# Side-chain recognition between a nanobody and a DUF4258 protein

The target is a DUF4258 domain-containing protein from Clostridia: MNDFDIKMIKKLILKGQWLLSEHALDKLLERNLRIVDVLTSILNGEILEDYPDDPRGHSCLILGKKDNKYIHTVCGFQNKSLVIITSYIPELPKWIDERTRGGKYHE

The starting binder is a nanobody (VHH): EVQLVESGGGLVQPGRSLTLSCAASGFTISLSFTGWYRQAPGKQRELVAAIFQNLTAYADSVKGRFTISRDNAKNSIYLQMNSLRPEDTALYYCAAEDLTILGSYWGQGTQVTVSS

Modelled complex:
């Protein structure tokens, strides 16, 4: 059962039915990421990982792209709105490339 | 036509205060992600303060000294800058991000110079 559907996520973004957490706003500022770049990356993105057991509630990782940069965004839901929890550019050592986690296990 | 017009910059001594204003026309600022950026000579432009809905955020370098605010009736945002330091010297820009077209609008900037 897929709780997250990339088509529904994109639809919520286009309808303006999304929220930015305080953590996400702080991280955008810290990382000098623009919200329009994050939103654009989601709209051309795909679900890369699913986190059904996140202690803060079910979330997912979206891989998207803007201006030849890959952007990761973690999203959840609250009260039928999409919640942008955090966003970042994937980098070593946690990410070998935009799709592949670094660490002890490799696929 | 979308416009952002900054005002309030100037030359001030360290420790003094300034209030920057940004008046928006052609769109509703309360529905936008808006903020103040600054660029010092030889440095990259950085987001200093942002306001979106009821949330605000600040760069660590200005927390406790700068306050962003929004007046929806005047379609304007403000940056109250207290305890100014020479390293705050920069060209300050008001910016708004239109979430419908996913584009940005910028003012021409207002210079803040903090010097003895």
């Amino acid at each position: 059962m897929n709780d997250f559907d990339i088509k529904m996520i994109k639809k919520l973004i286009l309808k303006g039915q999304w929220l930015l957490s305080e953590h996400a706003l702080d991280k955008l500022l810290e990382r000098n990421l623009r919200i329009v770049d994050v939103l654009t990356s989601i709209l051309n993105g795909e679900i890369l990982e699913d986190y059904p057991d996140d202690p803060r509630g079910h979330s997912c990782l979206i891989l998207g792209k803007k201006d030849n940069k890959y952007i990761h965004t973690v999203c959840g839901f609250q009260n039928k709105s999409l919640v942008i929890i955090t966003s970042y550019i994937p980098e070593l050592p946690k990410w070998i490339d935009e799709r592949t986690r670094g660490g002890k296990y490799h696929e | 036509e979308v416009q952002l017009v900054e005002s309030g910059g100037g030359l001030v001594q360290p420790g003094r205060s300034l209030t920057l204003s940004c008046a928006a026309s052609g769109f509703t600022i309360s529905l936008s992600f808006t903020g103040w950026y600054r660029q010092a000579p030889g440095k990259q432009r950085e987001l200093v303060a942002a306001i979106f809905q009821n949330l605000t955020a600040y760069a660590d370098s200005v927390k406790g000294r700068f306050t962003i605010s929004r007046d929806n009736a005047k379609n304007s945002i403000y940056l109250q800058m207290n305890s100014l330091r020479p390293e705050d010297t920069a060209l300050y820009y008001c910016a708004a991000e239109d979430l419908t077209i996913l584009g940005s609008y910028w003012g021409q900037g207002t210079q803040v110079t903090v010097s003895s």

The site is largely hydrophobic. Target helices supply E22, L25, L28, L29, I35, V36, L39, T40 and L43, a strand supplies W18, L19 and L20, and loops add G16, S21, N32 and R34. The nanobody meets this surface with its three binding loops, CDR1 to CDR3, and part of its framework. Numbering is sequential along each chain and follows no antibody scheme.

Every structure and every effect on binding described here is computed, not measured. Each design is made from the running best and compared with it.

## 1. F33Y and F52M

Two binder phenylalanines are replaced: F33 in CDR1, which rests against target L20, L25 and I35, and F52 in CDR2, which lies on target W18 and L20.

Computed binding goes down, and the starting design remains the running best. No reliable pose emerges. A hydroxyl among aliphatic side chains may be costly, as may the loss of a ring beside W18, but the two effects cannot be separated.

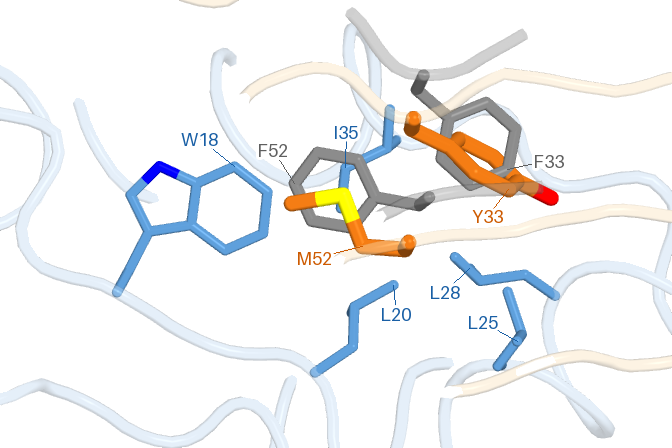
F33Y and F52M beside target W18, L20, L25, L28 and I35, with old side chains gray, new ones orange and target residues blue. The close-ups each come from a single predicted structure, whose polar contacts are dashed; the description keeps to bonds found in a majority of the models.

## 2. E97Y

Binder E97, in CDR3, forms a salt bridge with target R34. It also lies against target I35 and V36 and hydrogen-bonds to their backbone.

With tyrosine here, the design is far inferior by the score and cannot be placed with confidence. A carboxylate can accept hydrogen bonds from neighbouring backbone amides, a role for which a bulky, neutral phenol is probably ill suited.

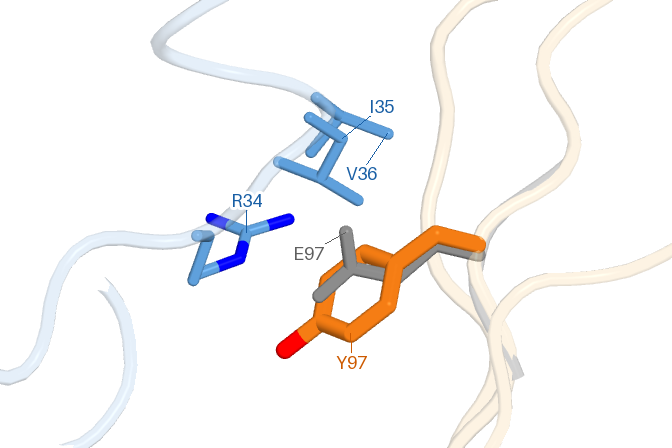
E97Y, laid onto the earlier design's pose, with target R34, I35 and V36.

## 3. F33L

Leucine replaces the binder ring that contacts target L20, L25 and I35.

The replacement lowers computed binding and leaves the pose uncertain. Since leucine is also nonpolar, hydrophobicity alone seems insufficient, and the patch may need the reach and flat shape of phenylalanine.

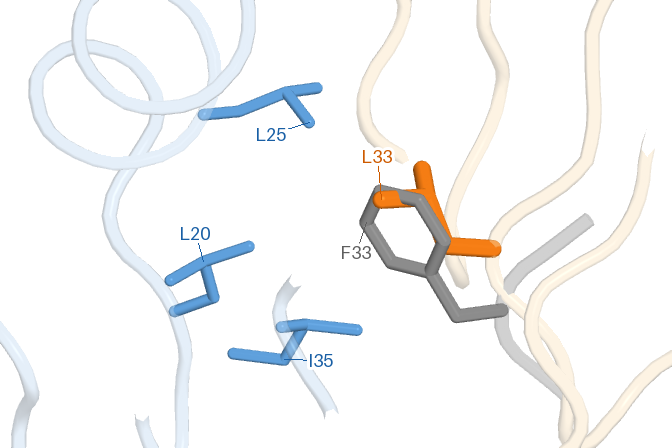
F33L with target L20, L25 and I35.

## 4. F52M and L102R

Binder F52 covers target W18 and L20, while L102 in CDR3 sits against target L39 and T40.

This pair is inferior by the score, with no dependable structure to inspect. Arginine would bring a charge to a mostly nonpolar helix face, and methionine would give up aromatic packing. Either could be responsible.

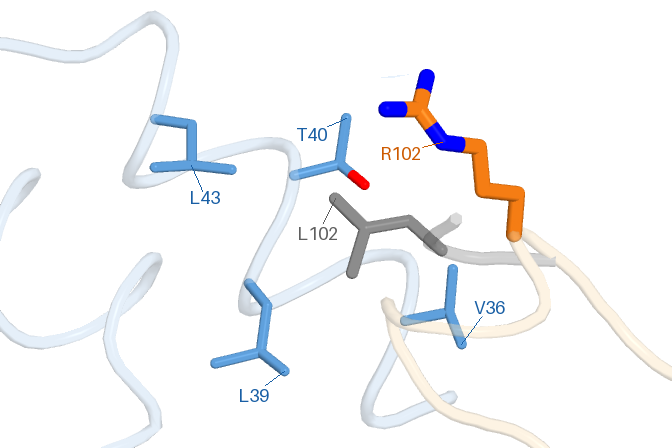
L102R with target V36, L39, T40 and L43.

## 5. L55V and E97W

Valine shortens binder L55, a CDR2 residue touching target E22. Tryptophan replaces E97, the binder's partner for target R34, I35 and V36.

Computed binding falls steeply, and the arrangement of the complex is unresolved. Design 2 makes the loss of E97 the likelier cause, although a contribution from L55V cannot be excluded.

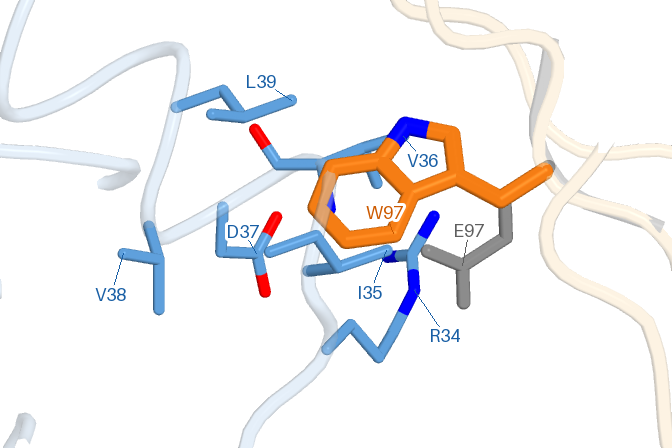
E97W, laid onto the earlier design's pose, with target residues R34 through L39.

## 6. A57G

The methyl group of binder A57, in CDR2, contacts target L25. Glycine removes it.

The design is superior by the score and becomes the running best, so A57G is carried forward. G57 only grazes target L25 and L29, and the contacts do not explain the gain. Extra room or backbone freedom may let neighbouring residues settle better.

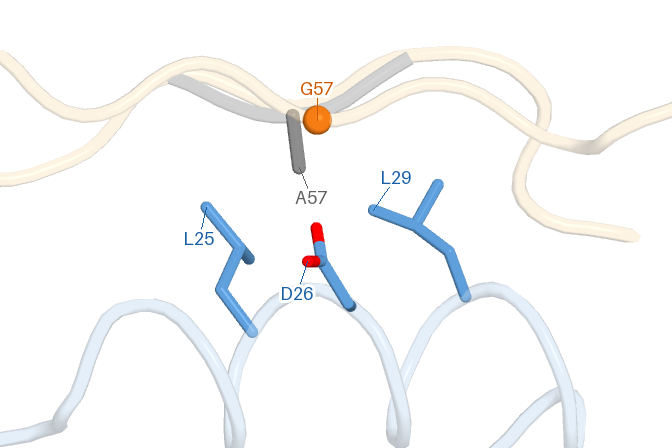
A57G with target L25, D26 and L29.

## 7. F52I

Branched isoleucine takes the place of the binder ring on target W18 and L20.

Computed binding is essentially unchanged, and the running best keeps F52. I52 still meets target W18 but trades L20 for L25. An aromatic ring thus appears dispensable here when another hydrophobic side chain finds comparable packing.

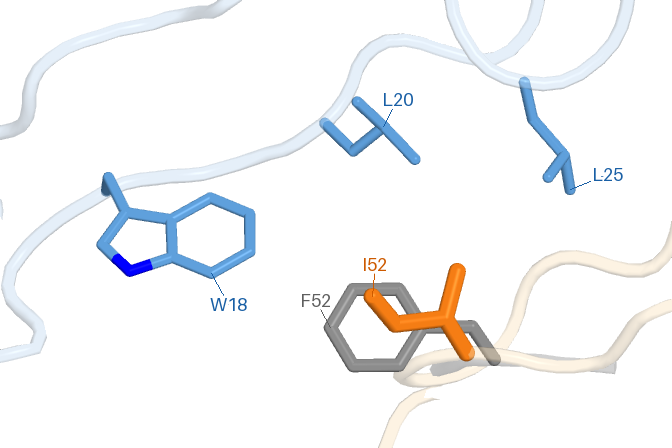
F52I with target W18, L20 and L25.

## 8. L99V

In the running best, binder L99 in CDR3 touches target W18 and I35. Valine is one carbon smaller and branches nearer the backbone.

Computed binding goes up, and L99V joins A57G in the running best. V99 keeps both contacts and adds target L39, although binder E97 loses its hydrogen bond to the target V36 backbone. The compact side chain plausibly nests better between strand and helix.

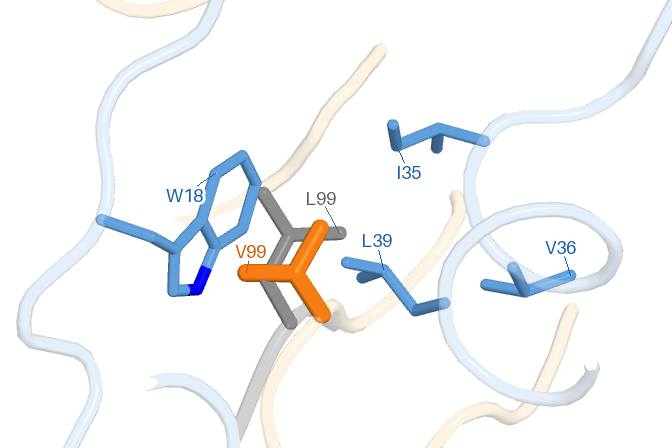
L99V with target W18, I35, V36 and L39.

## 9. E97W

Tryptophan is now the sole replacement. Binder E97 at this stage lies against target R34, I35 and V36 and pairs with the charge of R34.

By the score, the result is far inferior, and no trustworthy pose is found. E97W therefore needs no help from L55V to do harm. The indole probably fits poorly in a place suited to a small polar group.

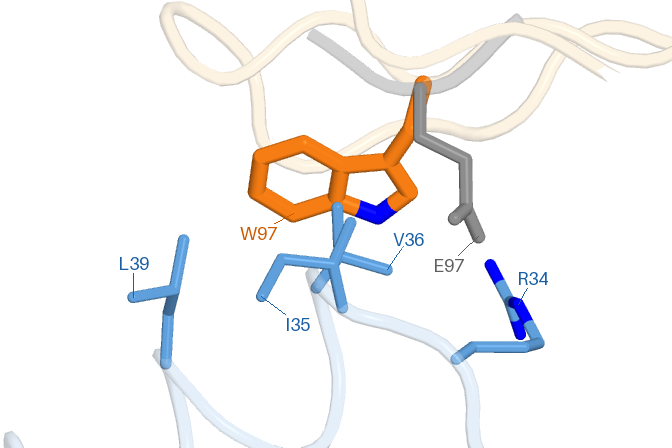
E97W, laid onto the earlier design's pose, with target R34, I35, V36 and L39.

## 10. E97Y

Tyrosine again replaces binder E97, now with G57 and V99 present. The glutamate contacts target R34, I35 and V36, with a salt bridge to the first.

Computed binding drops sharply, and the binder has no well-defined placement. Both aromatic replacements fare badly in both backgrounds, which suggests a local need for the size or charge of glutamate.

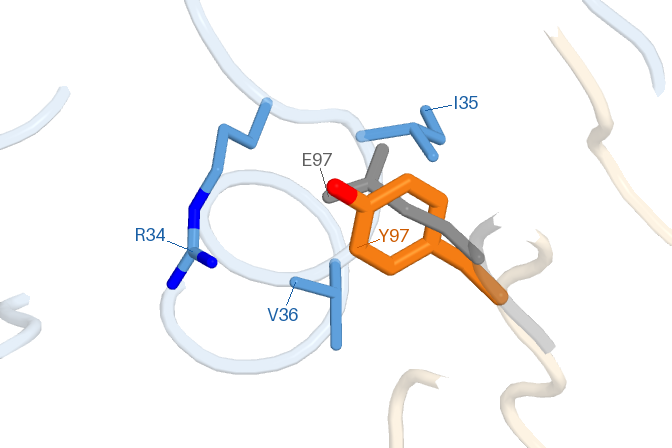
E97Y with target R34, I35 and V36.

## 11. T56R and S104E

Binder T56 in CDR2 just brushes target L25, and S104 in CDR3 hydrogen-bonds to target R34.

The design is about level by the score, and neither replacement is kept. R56 remains marginal, E104 forms a salt bridge with target R34, and binder E97 regains its bond to the target V36 backbone. The ion pair may only repay the cost of shedding water, or the two replacements may offset each other.

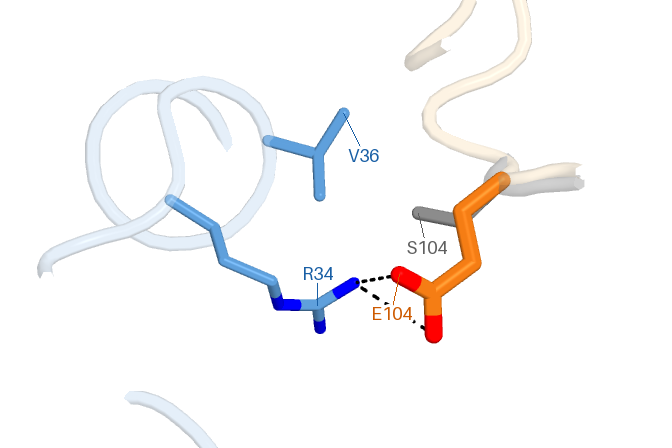
S104E with target R34 and V36.

## 12. F33W and L102E

Tryptophan enlarges binder F33, which now sits among target L25, L28 and I35. Glutamate replaces binder L102 on target L39 and T40.

A large loss of computed binding follows, without a credible pose. The larger ring may crowd its patch, and the carboxylate may be poorly solvated against the helix, but their shares are unknown.

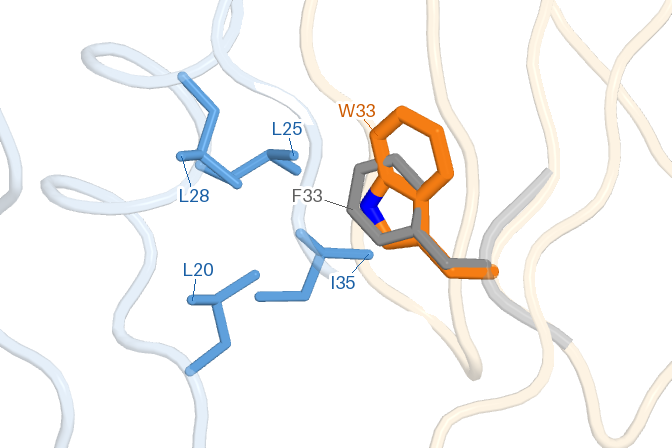
F33W, laid onto the earlier design's pose, with target L20, L25, L28 and I35.

## 13. V99M and L102V

Binder V99, against target W18, I35 and L39, is lengthened. Binder L102, against target L39 and T40, is shortened.

The design proves far inferior by the score, and its contacts cannot be read reliably. Both side chains remain hydrophobic, so shape probably matters at one or both positions.

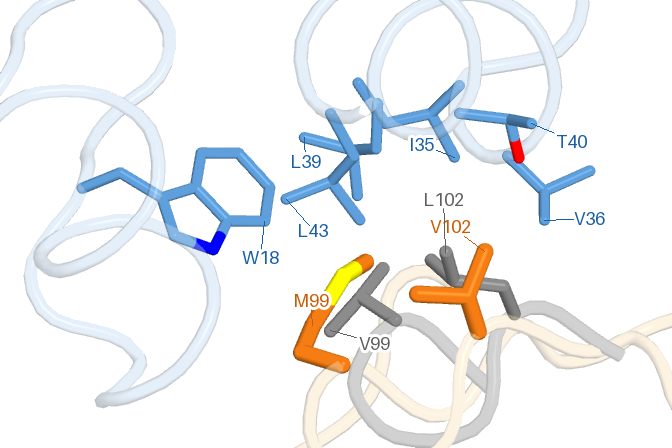
V99M and L102V with target W18, I35, V36, L39, T40 and L43.

## 14. D98S and S104E

Binder D98 in CDR3 makes only glancing contact with target V36, while S104 hydrogen-bonds to target R34.

Computed binding goes down by a wide margin. Yet S98 still skims V36, E104 pairs with R34, and binder E97 recovers its bond to the V36 backbone, so the contacts do not account for the loss. Because S104E is tolerated alongside T56R in design 11, suspicion falls on D98S. The aspartate may help shape CDR3.

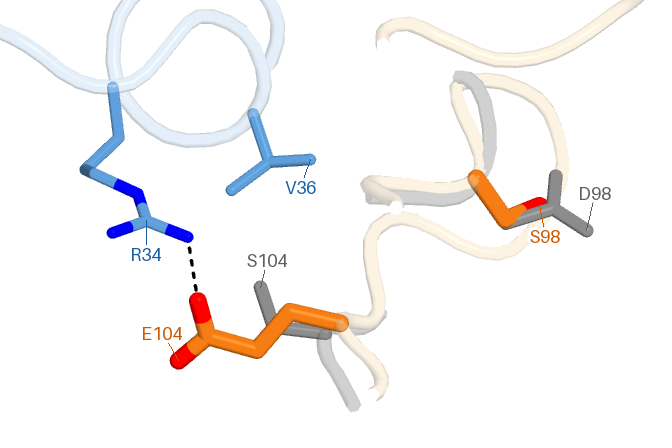
S104E and D98S with target R34 and V36.

## 15. Q53R and S104V

Binder Q53 in CDR2 has no lasting contact with the target. Valine at binder position 104 removes the hydroxyl that bonds to target R34.

The pair is superior by the score, and both replacements enter the running best. R53 hydrogen-bonds to the backbone of target W18, and V104 lightly touches target R34 and V36. Binder E97 regains its V36 backbone bond but loses its salt bridge, and binder V99 loses contact with target I35. The new link to the strand may outweigh these losses, though neither replacement is tested alone.

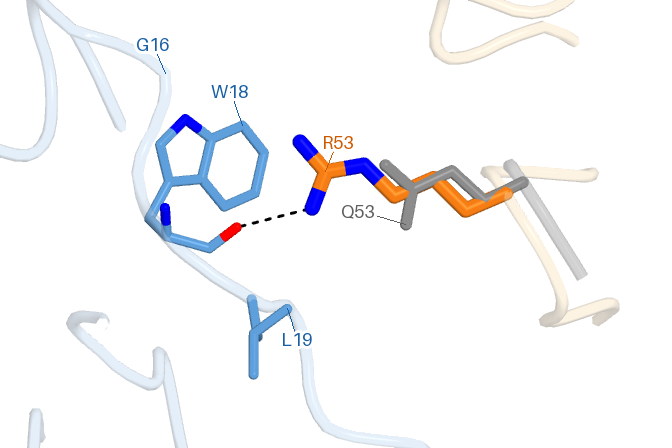
Q53R with target G16, W18 and L19.

## 16. S32F and G103E

Binder S32 in CDR1 has no persistent target partner, and G103 in CDR3 scarcely reaches target V36.

Computed binding rises, and both replacements are carried forward. Neither new side chain engages the target more than its predecessor. Instead, binder V99 recovers target I35, and binder L102 and V104 close onto target V36. An indirect effect on loop conformation is plausible, from either replacement or both.

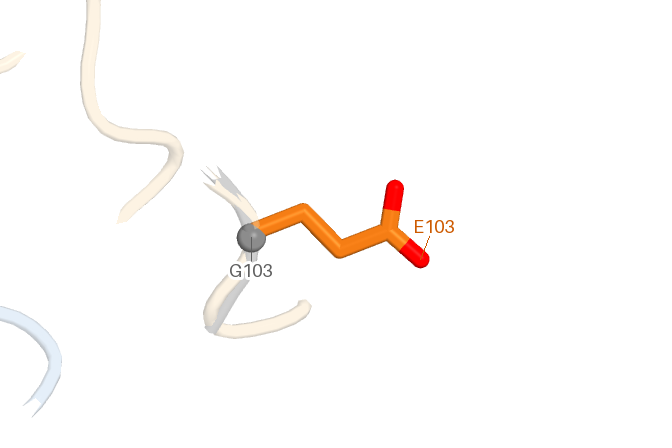
G103E, with no target residue close enough to be drawn.

## 17. L55K and V104E

Two nonpolar binder residues become charged: L55, which lies against target E22, and V104, which rests on target V36.

The design is far inferior by the score, and the running best stands. K55 contacts target S21 and E22 but forms no salt bridge. E104 does form one with target R34, while binder E97 loses its packing against R34 and binder L102 loses target V36. The ion pair may not repay the lost packing, and the lysine may carry its own cost.

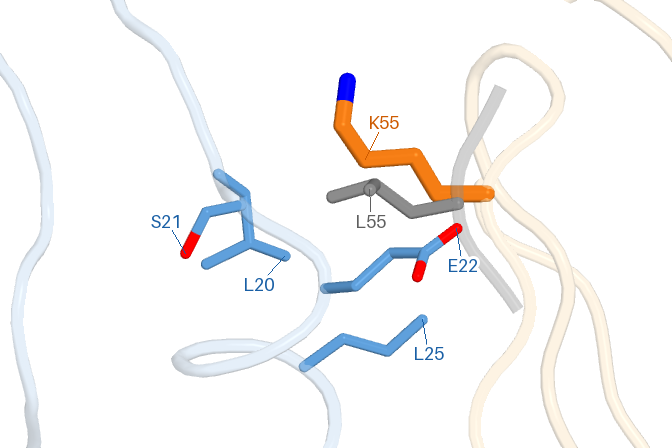
L55K with target L20, S21, E22 and L25.

## The best design and what the target wants

The overall best is design 16: EVQLVESGGGLVQPGRSLTLSCAASGFTISLFFTGWYRQAPGKQRELVAAIFRNLTGYADSVKGRFTISRDNAKNSIYLQMNSLRPEDTALYYCAAEDVTILEVYWGQGTQVTVSS

It carries S32F, Q53R, A57G, L99V, G103E and S104V. It is far superior to the start by the score, and its interface is predicted with confidence.

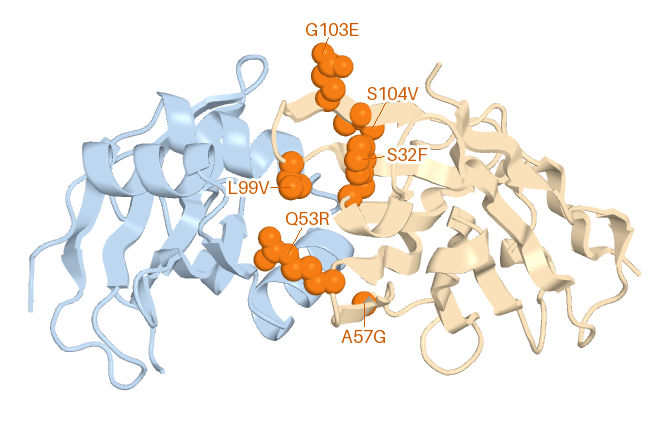
The whole final complex, with the target pale blue, the binder pale orange and side chains that differ from the start as orange spheres.

The predictions favor a closely fitted hydrophobic core. Binder position 33 prefers phenylalanine against target L20, L25, L28 and I35, and position 52 accepts phenylalanine or isoleucine beside target W18. A compact valine at binder 99 suits target W18, I35 and L39, while binder L102 covers target V36, L39 and T40, with V104 also on V36. Binder L55 rests on target E22 and framework L47 on target L29.

Among polar contacts, the predictions favor glutamate at binder 97, bonded to the backbone of target I35 and V36, even without its salt bridge. Binder R53 bonds to the target W18 backbone, and framework R45 and L47 make backbone hydrogen bonds with target N32. At the binder's margins, the favored choices are G57, the F32 and E103 pair, and probably an unchanged D98.

The predictions argue most clearly against aromatic residues at binder 97 and leucine at 33. Paired replacements also caution, less directly, against larger rings at 33, methionine at 52 or 99, charged or shorter side chains at 102, and lysine at 55. No design with a salt bridge from binder 104 to target R34 raises computed binding, so preserving the packing around target V36 appears the better choice.